Side-chain replacements in a nanobody against an Emiliania huxleyi UBC core domain-containing protein

The target was a UBC core domain-containing protein from Emiliania huxleyi, with this sequence: SKRPHAECAAASATSDGGILATSIQGPVGSAFTGGVFQCVVHLPERFPEQPPMVKMRTKIYHPNIDGQTGSVLLANWSPSVLVEKSIAQVVAELLANPMLGQTSPSEALNPKTAKTFLRDPRKFKQTAAEWVRLYA

The starting nanobody, numbered sequentially along its chain, was: QVQLVESGGGLVQPGGSLRLSCAASGFSLSSFANYWVRQAPGKGPEWLSHMSIDGSDIKYTDSVKGRFTISRDNAKNTLYLQMNSLKPDDTAVYYCVADSGDDDDPDYWGQGTQVTVSS

All structures and outcomes described here are computed predictions, and none was measured in the laboratory.

The first round made the replacement Asp103Gln in the nanobody's CDR3, where the aspartate lay against target Lys112 and formed a salt bridge with target Arg119. This was predicted to diminish binding, and the starting design remained the parent, the best design so far. The variant could not be placed reliably on the target, perhaps because a neutral amide cannot supply that salt bridge.

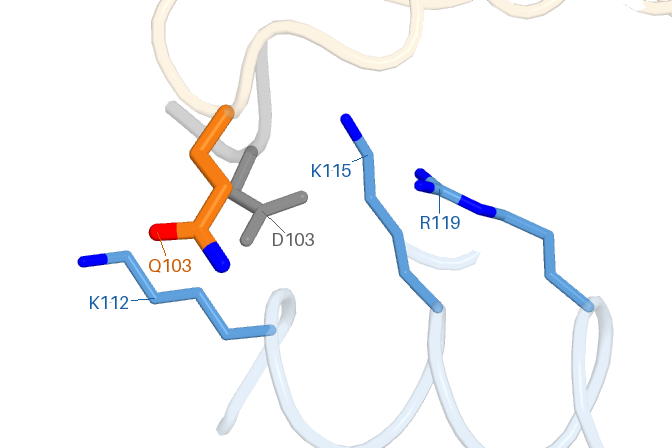
Asp103Gln overlaid on the parent's pose, with the old side chain in gray, the new one in orange and target Lys112, Lys115 and Arg119 in blue. In every panel, a dashed line is a polar contact in that particular model; a bond that most other predictions lack is treated as absent in the text.

Round two tried Tyr35Asp in CDR1, where the tyrosine rested against target Arg119. The replacement was predicted to boost binding and was carried forward. Asp35 only grazed Arg119, but nanobody Asp99 gained a salt bridge to target Lys115. Meanwhile, nanobody Trp47 lost contact with target Pro121, Asp103 lost its bridge to Arg119, and Asp105 lost a backbone hydrogen bond to Lys115. A small acid may suit these basic surroundings, though the contacts do not clearly explain the gain.

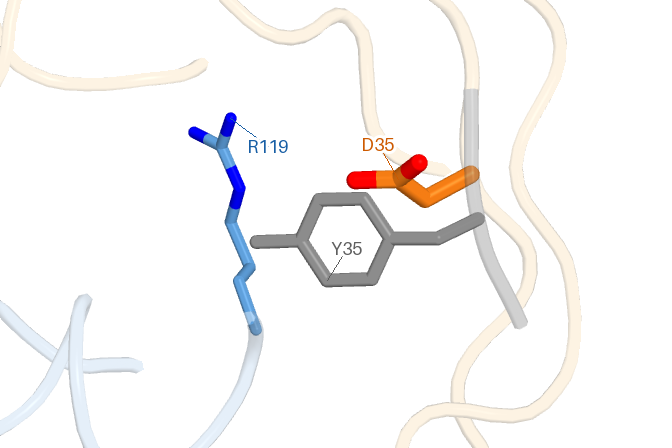
Tyr35Asp beside target Arg119.

Next came Asp102Thr, at a CDR3 residue whose backbone hydrogen-bonded to target Lys115. Predicted binding was essentially unchanged, so the parent was kept. Thr102 hardly reached the lysine, suggesting that neither the bond nor this particular charge contributed much.

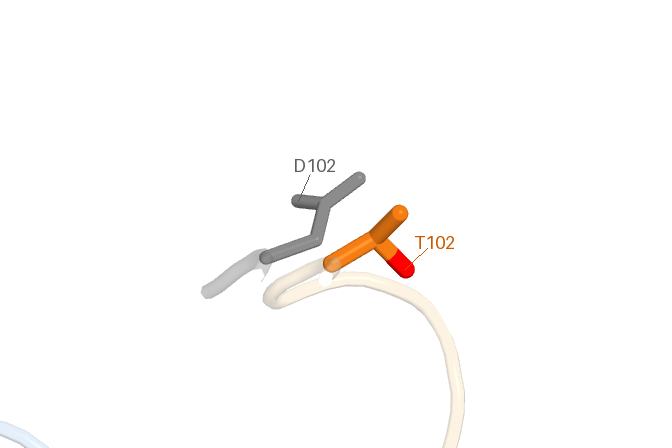
Asp102Thr, with no target residue near enough to be drawn.

In round four, Asp103Tyr replaced the CDR3 aspartate that still leaned on target Lys112. It was predicted to diminish binding sharply and was dropped. No dependable pose emerged, but an acid near lysines may be useful even without a steady salt bridge.

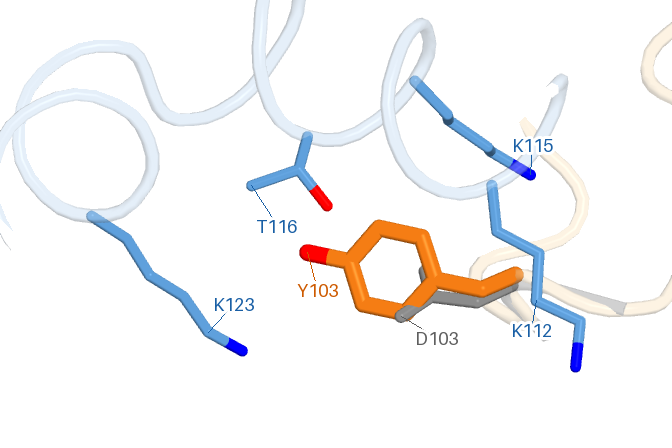
Asp103Tyr with target Lys112, Lys115, Thr116 and Lys123.

Asp35Met altered the CDR1 residue that brushed target Arg119. The model predicted greatly diminished binding, and Asp35 stayed. With no trustworthy pose, the cause was uncertain, though methionine is both longer and uncharged.

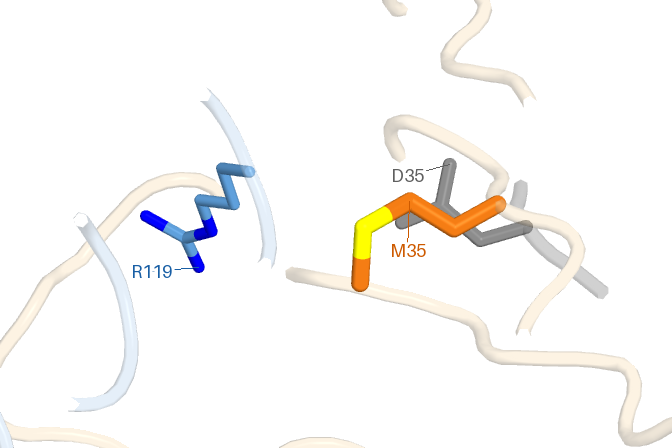
Asp35Met near target Arg119.

Round six tested Asp99Glu in CDR3, where the aspartate formed salt bridges with target Lys115 and Arg119. Binding was predicted to stay about the same, and the parent stood. Glu99 packed and paired with Arg119 alone, while nanobody Asp105 recovered its backbone bond to Lys115. These changes may have offset each other.

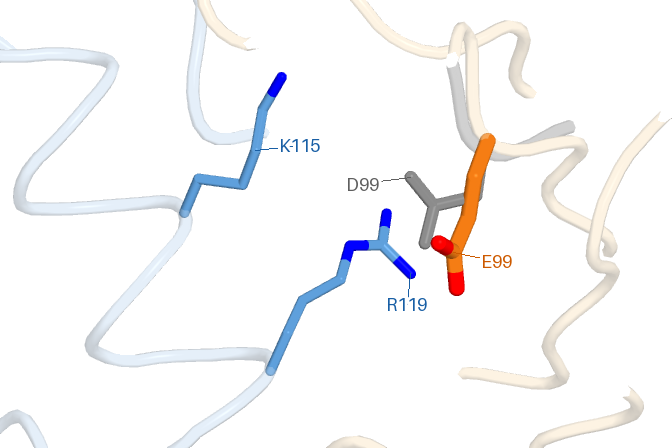
Asp99Glu with target Lys115 and Arg119.

Ser56Gly changed a CDR2 residue that had no lasting contact with the target. It made no appreciable difference to predicted binding and was not retained. Gly56 also stayed clear of the target, consistent with a position outside the interface, although nanobody Asp103 picked up a salt bridge to target Lys115.

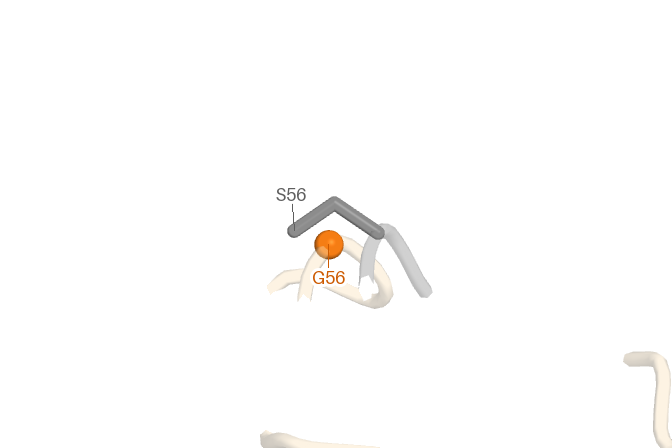
Ser56Gly, with no target residue within drawing range.

In round eight, Asp35Gly removed the CDR1 side chain at the edge of target Arg119. A steep decline in binding was predicted, so the aspartate was kept. The complex could not be modelled with confidence, but simply making room evidently did not reproduce the benefit of Asp35.

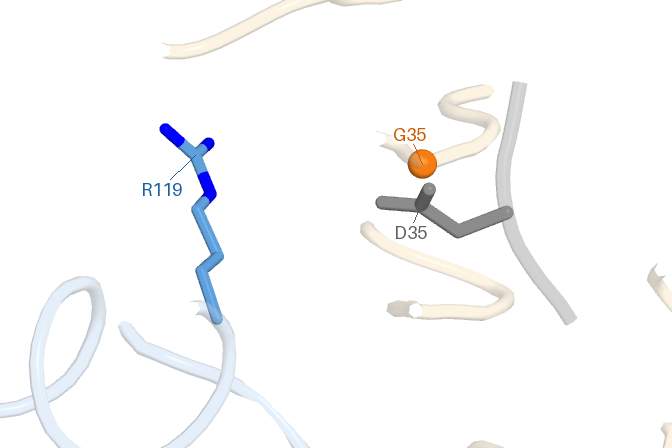
Asp35Gly next to target Arg119.

Round nine introduced Asp99Trp, replacing the CDR3 acid that paired with target Lys115 and Arg119. This was predicted to boost binding, and the variant became the parent. Trp99 packed against target Pro105, Lys115, Leu118 and Arg119. Nanobody Ser100 gained a backbone hydrogen bond to Lys115, Asp103 formed a salt bridge with that lysine, and Trp47 regained target Pro121, while Gln39 lost its packing against target Thr103. Lysine and arginine have long hydrocarbon stems, which together with proline and leucine probably offered a good surface for the indole ring.

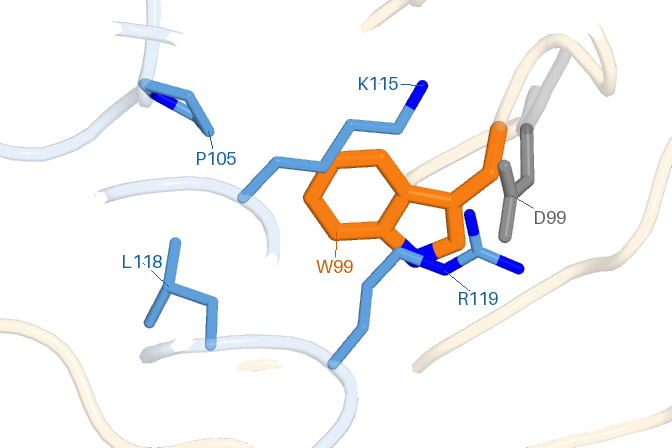
Asp99Trp among target Pro105, Lys115, Leu118 and Arg119.

Asp103Trp followed, at the CDR3 residue that now touched target Lys112 and formed a salt bridge with Lys115. Here the prediction was diminished binding, and the parent was retained. Trp103 lay against both lysines, but that packing apparently could not make up for the lost charge pairing.

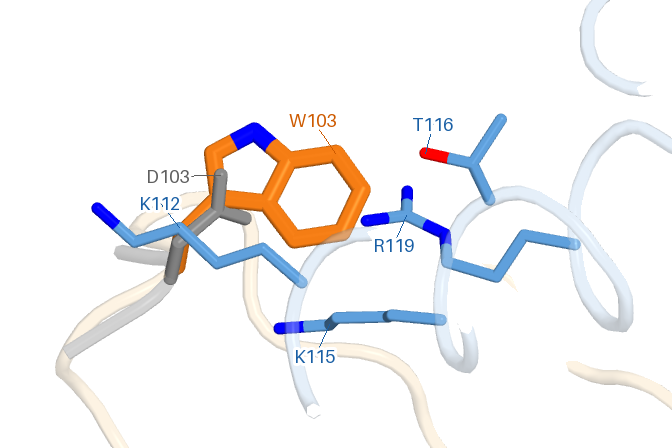
Asp103Trp with target Lys112, Lys115, Thr116 and Arg119.

Round eleven tried Asp103Arg at the same position, against target Lys112 and Lys115. It was predicted to diminish binding severely and was set aside. No reliable pose was found; repulsion between the arginine and the lysines is a plausible cause.

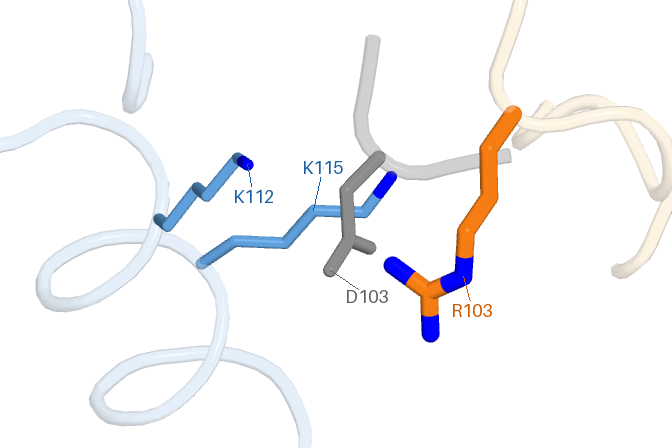
Asp103Arg overlaid on the parent's pose, with target Lys112 and Lys115.

Round twelve combined Ser100Asn and Asp103Trp in CDR3. The serine's backbone had bonded to target Lys115, and the aspartate had contacted both Lys112 and Lys115. Together they were predicted to diminish binding, and neither was kept. Asn100 scarcely met Lys115 and Trp103 only skimmed the lysines, although nanobody Gln39 again packed against target Thr103. Since Asp103Trp alone was already unfavorable, the asparagine could not be assigned the blame.

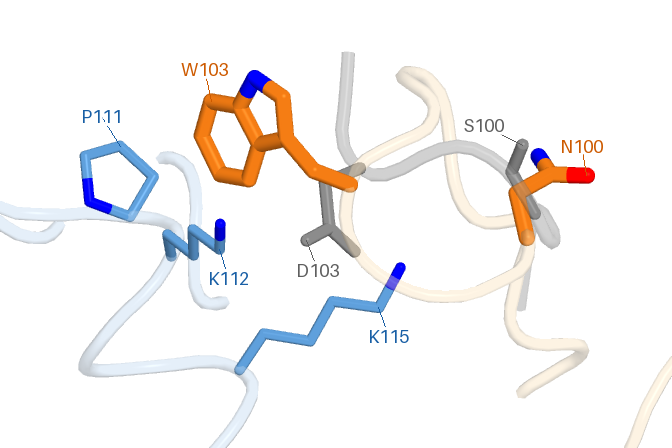
Ser100Asn and Asp103Trp with target Pro111, Lys112 and Lys115.

The next pair was Ala33Pro and Asp103Trp. Ala33, in CDR1, had no steady target contact, whereas Asp103 engaged target Lys112 and Lys115. Predicted binding fell greatly, leaving the parent in place. The loss exceeded that from Asp103Trp alone, so proline seemed unhelpful in this combination, but without a credible pose the reason was unclear.

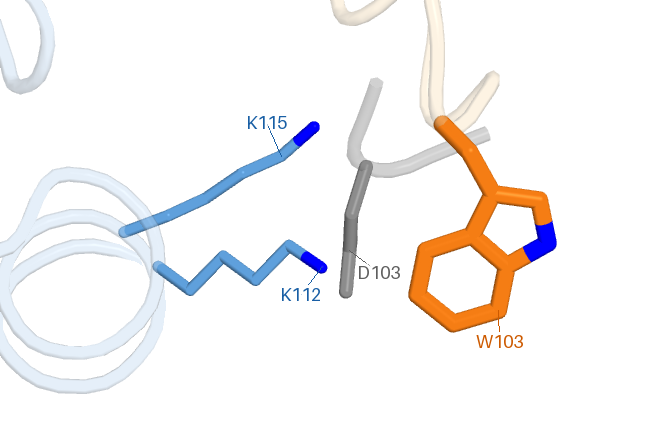
The Asp103Trp site of the double variant overlaid on the parent's pose, with target Lys112 and Lys115.

Ser100Gly took the side chain from the CDR3 residue whose backbone bonded to target Lys115. Binding was predicted to hold roughly steady, and the serine stayed. Gly100 preserved the bond, as a main-chain interaction allows. Nanobody Asp103 lost its bridge to Lys115, suggesting that this single pairing was not the whole of its value.

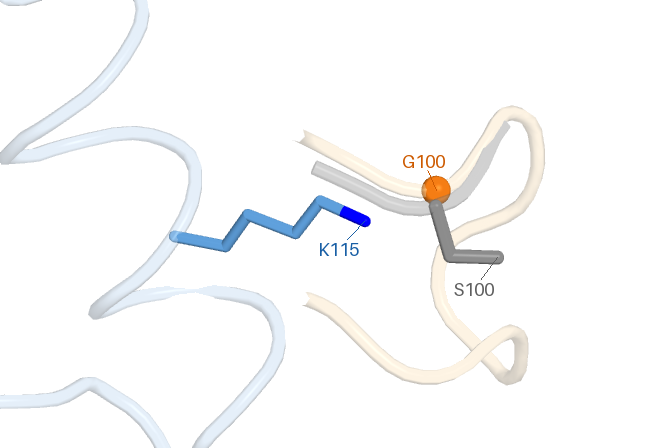
Ser100Gly beside target Lys115.

In round fifteen, Asp103Ser replaced the CDR3 acid lying against target Lys112 and paired with Lys115. The change was predicted to diminish binding and was discarded. Ser103 made only glancing contact with Lys115, the backbone bond to that lysine shifted from nanobody Ser100 to Gly101, and Gln39 regained its packing against target Thr103. Because small and large substitutes had both fallen short, the missing negative charge was the likeliest common cause.

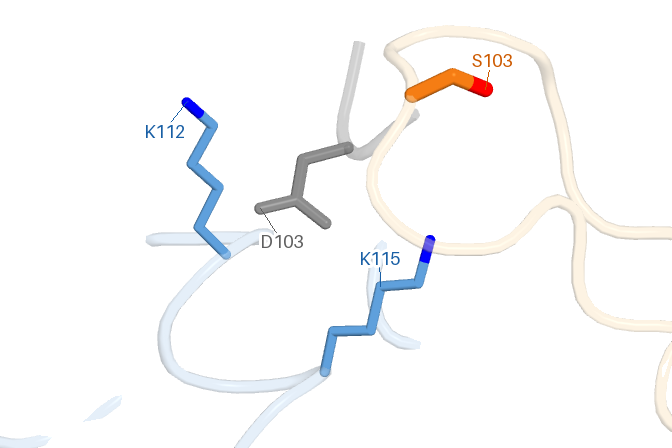
Asp103Ser with target Lys112 and Lys115.

Asp35Glu lengthened the CDR1 acid that lightly touched target Arg119. A large drop in binding was predicted, and the parent was unchanged. The variant had no convincing pose. Charge alone therefore could not explain the preference for aspartate, whose short reach or particular shape may also have mattered.

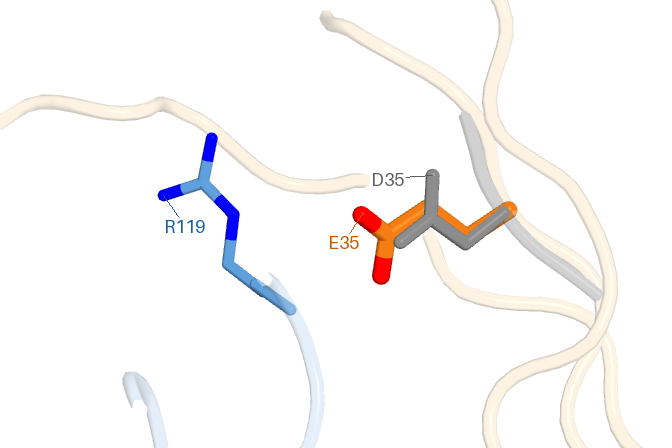
Asp35Glu overlaid on the parent's pose, with target Arg119.

Round seventeen paired Ala33Pro in CDR1 with Gly101Glu in CDR3, two positions that lacked steady target contacts. The combination was predicted to boost binding, and both replacements were carried forward. Pro33 just reached target Arg119 and Glu101 made no lasting contact, but nanobody Asp103 gained a salt bridge to target Lys112. Altered loop shape or extra negative charge near the basic helix might have helped. Neither replacement was tested alone, so neither could be credited.

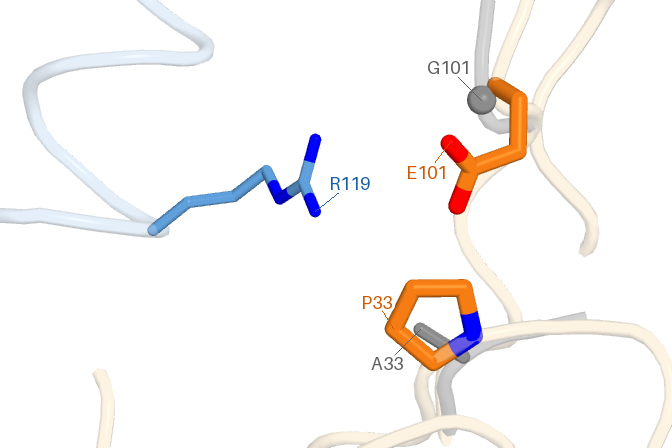
Ala33Pro and Gly101Glu, with target Arg119.

Trp99Glu replaced the CDR3 ring that sat against target Pro105, Lys115, Leu118 and Arg119. This was predicted to diminish binding, so the tryptophan stayed. Glu99 packed and formed a salt bridge with Arg119 only. Nanobody Asp107 also paired with Arg119, and Asp103 and Asp105 gained backbone bonds to Lys115, while the Ser100 backbone bond and the Asp103 bridge to target Lys112 disappeared. The new polar contacts apparently could not replace broad nonpolar packing.

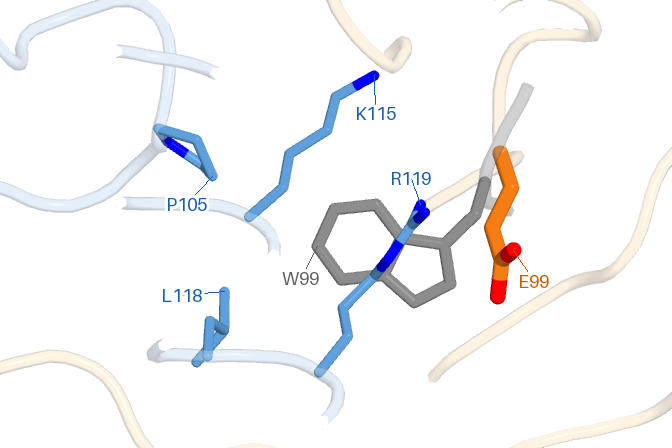
Trp99Glu with target Pro105, Lys115, Leu118 and Arg119.

The best design overall came from round seventeen and carried Ala33Pro, Tyr35Asp, Asp99Trp and Gly101Glu. It was predicted to bind far better than the starting nanobody, although its modelled interface was only moderately confident.

Its sequence was: QVQLVESGGGLVQPGGSLRLSCAASGFSLSSFPNDWVRQAPGKGPEWLSHMSIDGSDIKYTDSVKGRFTISRDNAKNTLYLQMNSLKPDDTAVYYCVAWSEDDDDPDYWGQGTQVTVSS

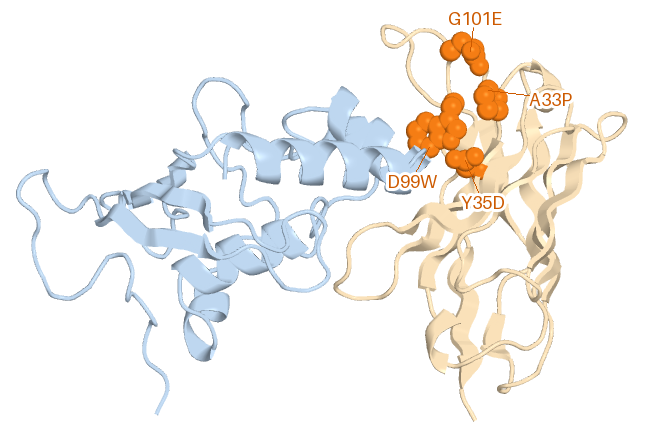
The final complex, with the target in pale blue, the nanobody in pale orange and the side chains that differ from the start as orange spheres.

For this target, the predictions favored nonpolar packing alongside well-placed acids. At nanobody position 99, tryptophan was preferred to either acid, covering target Pro105, Lys115, Leu118 and Arg119. Position 103 favored aspartate facing target Lys112 and Lys115, with nanobody Asp107 also pairing with Lys115. Position 35 favored aspartate specifically, despite its slight contact with Arg119. Pro33 and Glu101 were supported only as a pair, while positions 56, 100 and 102 each tolerated a replacement without gain.

The nanobody's framework carried the rest of the modelled interface, though it was never varied. Gln39 hydrogen-bonded to target Gln102 and Thr103, and the nonpolar or aromatic side chains of Pro45, Trp47, Tyr95 and Trp109 together covered target Met99, Thr103, Ser104, Pro105, Leu118 and Pro121. The predictions argued against neutral or positive residues at nanobody position 103, against tyrosine, methionine, glycine or even glutamate at position 35, and against giving up the ring at position 99 for a salt bridge.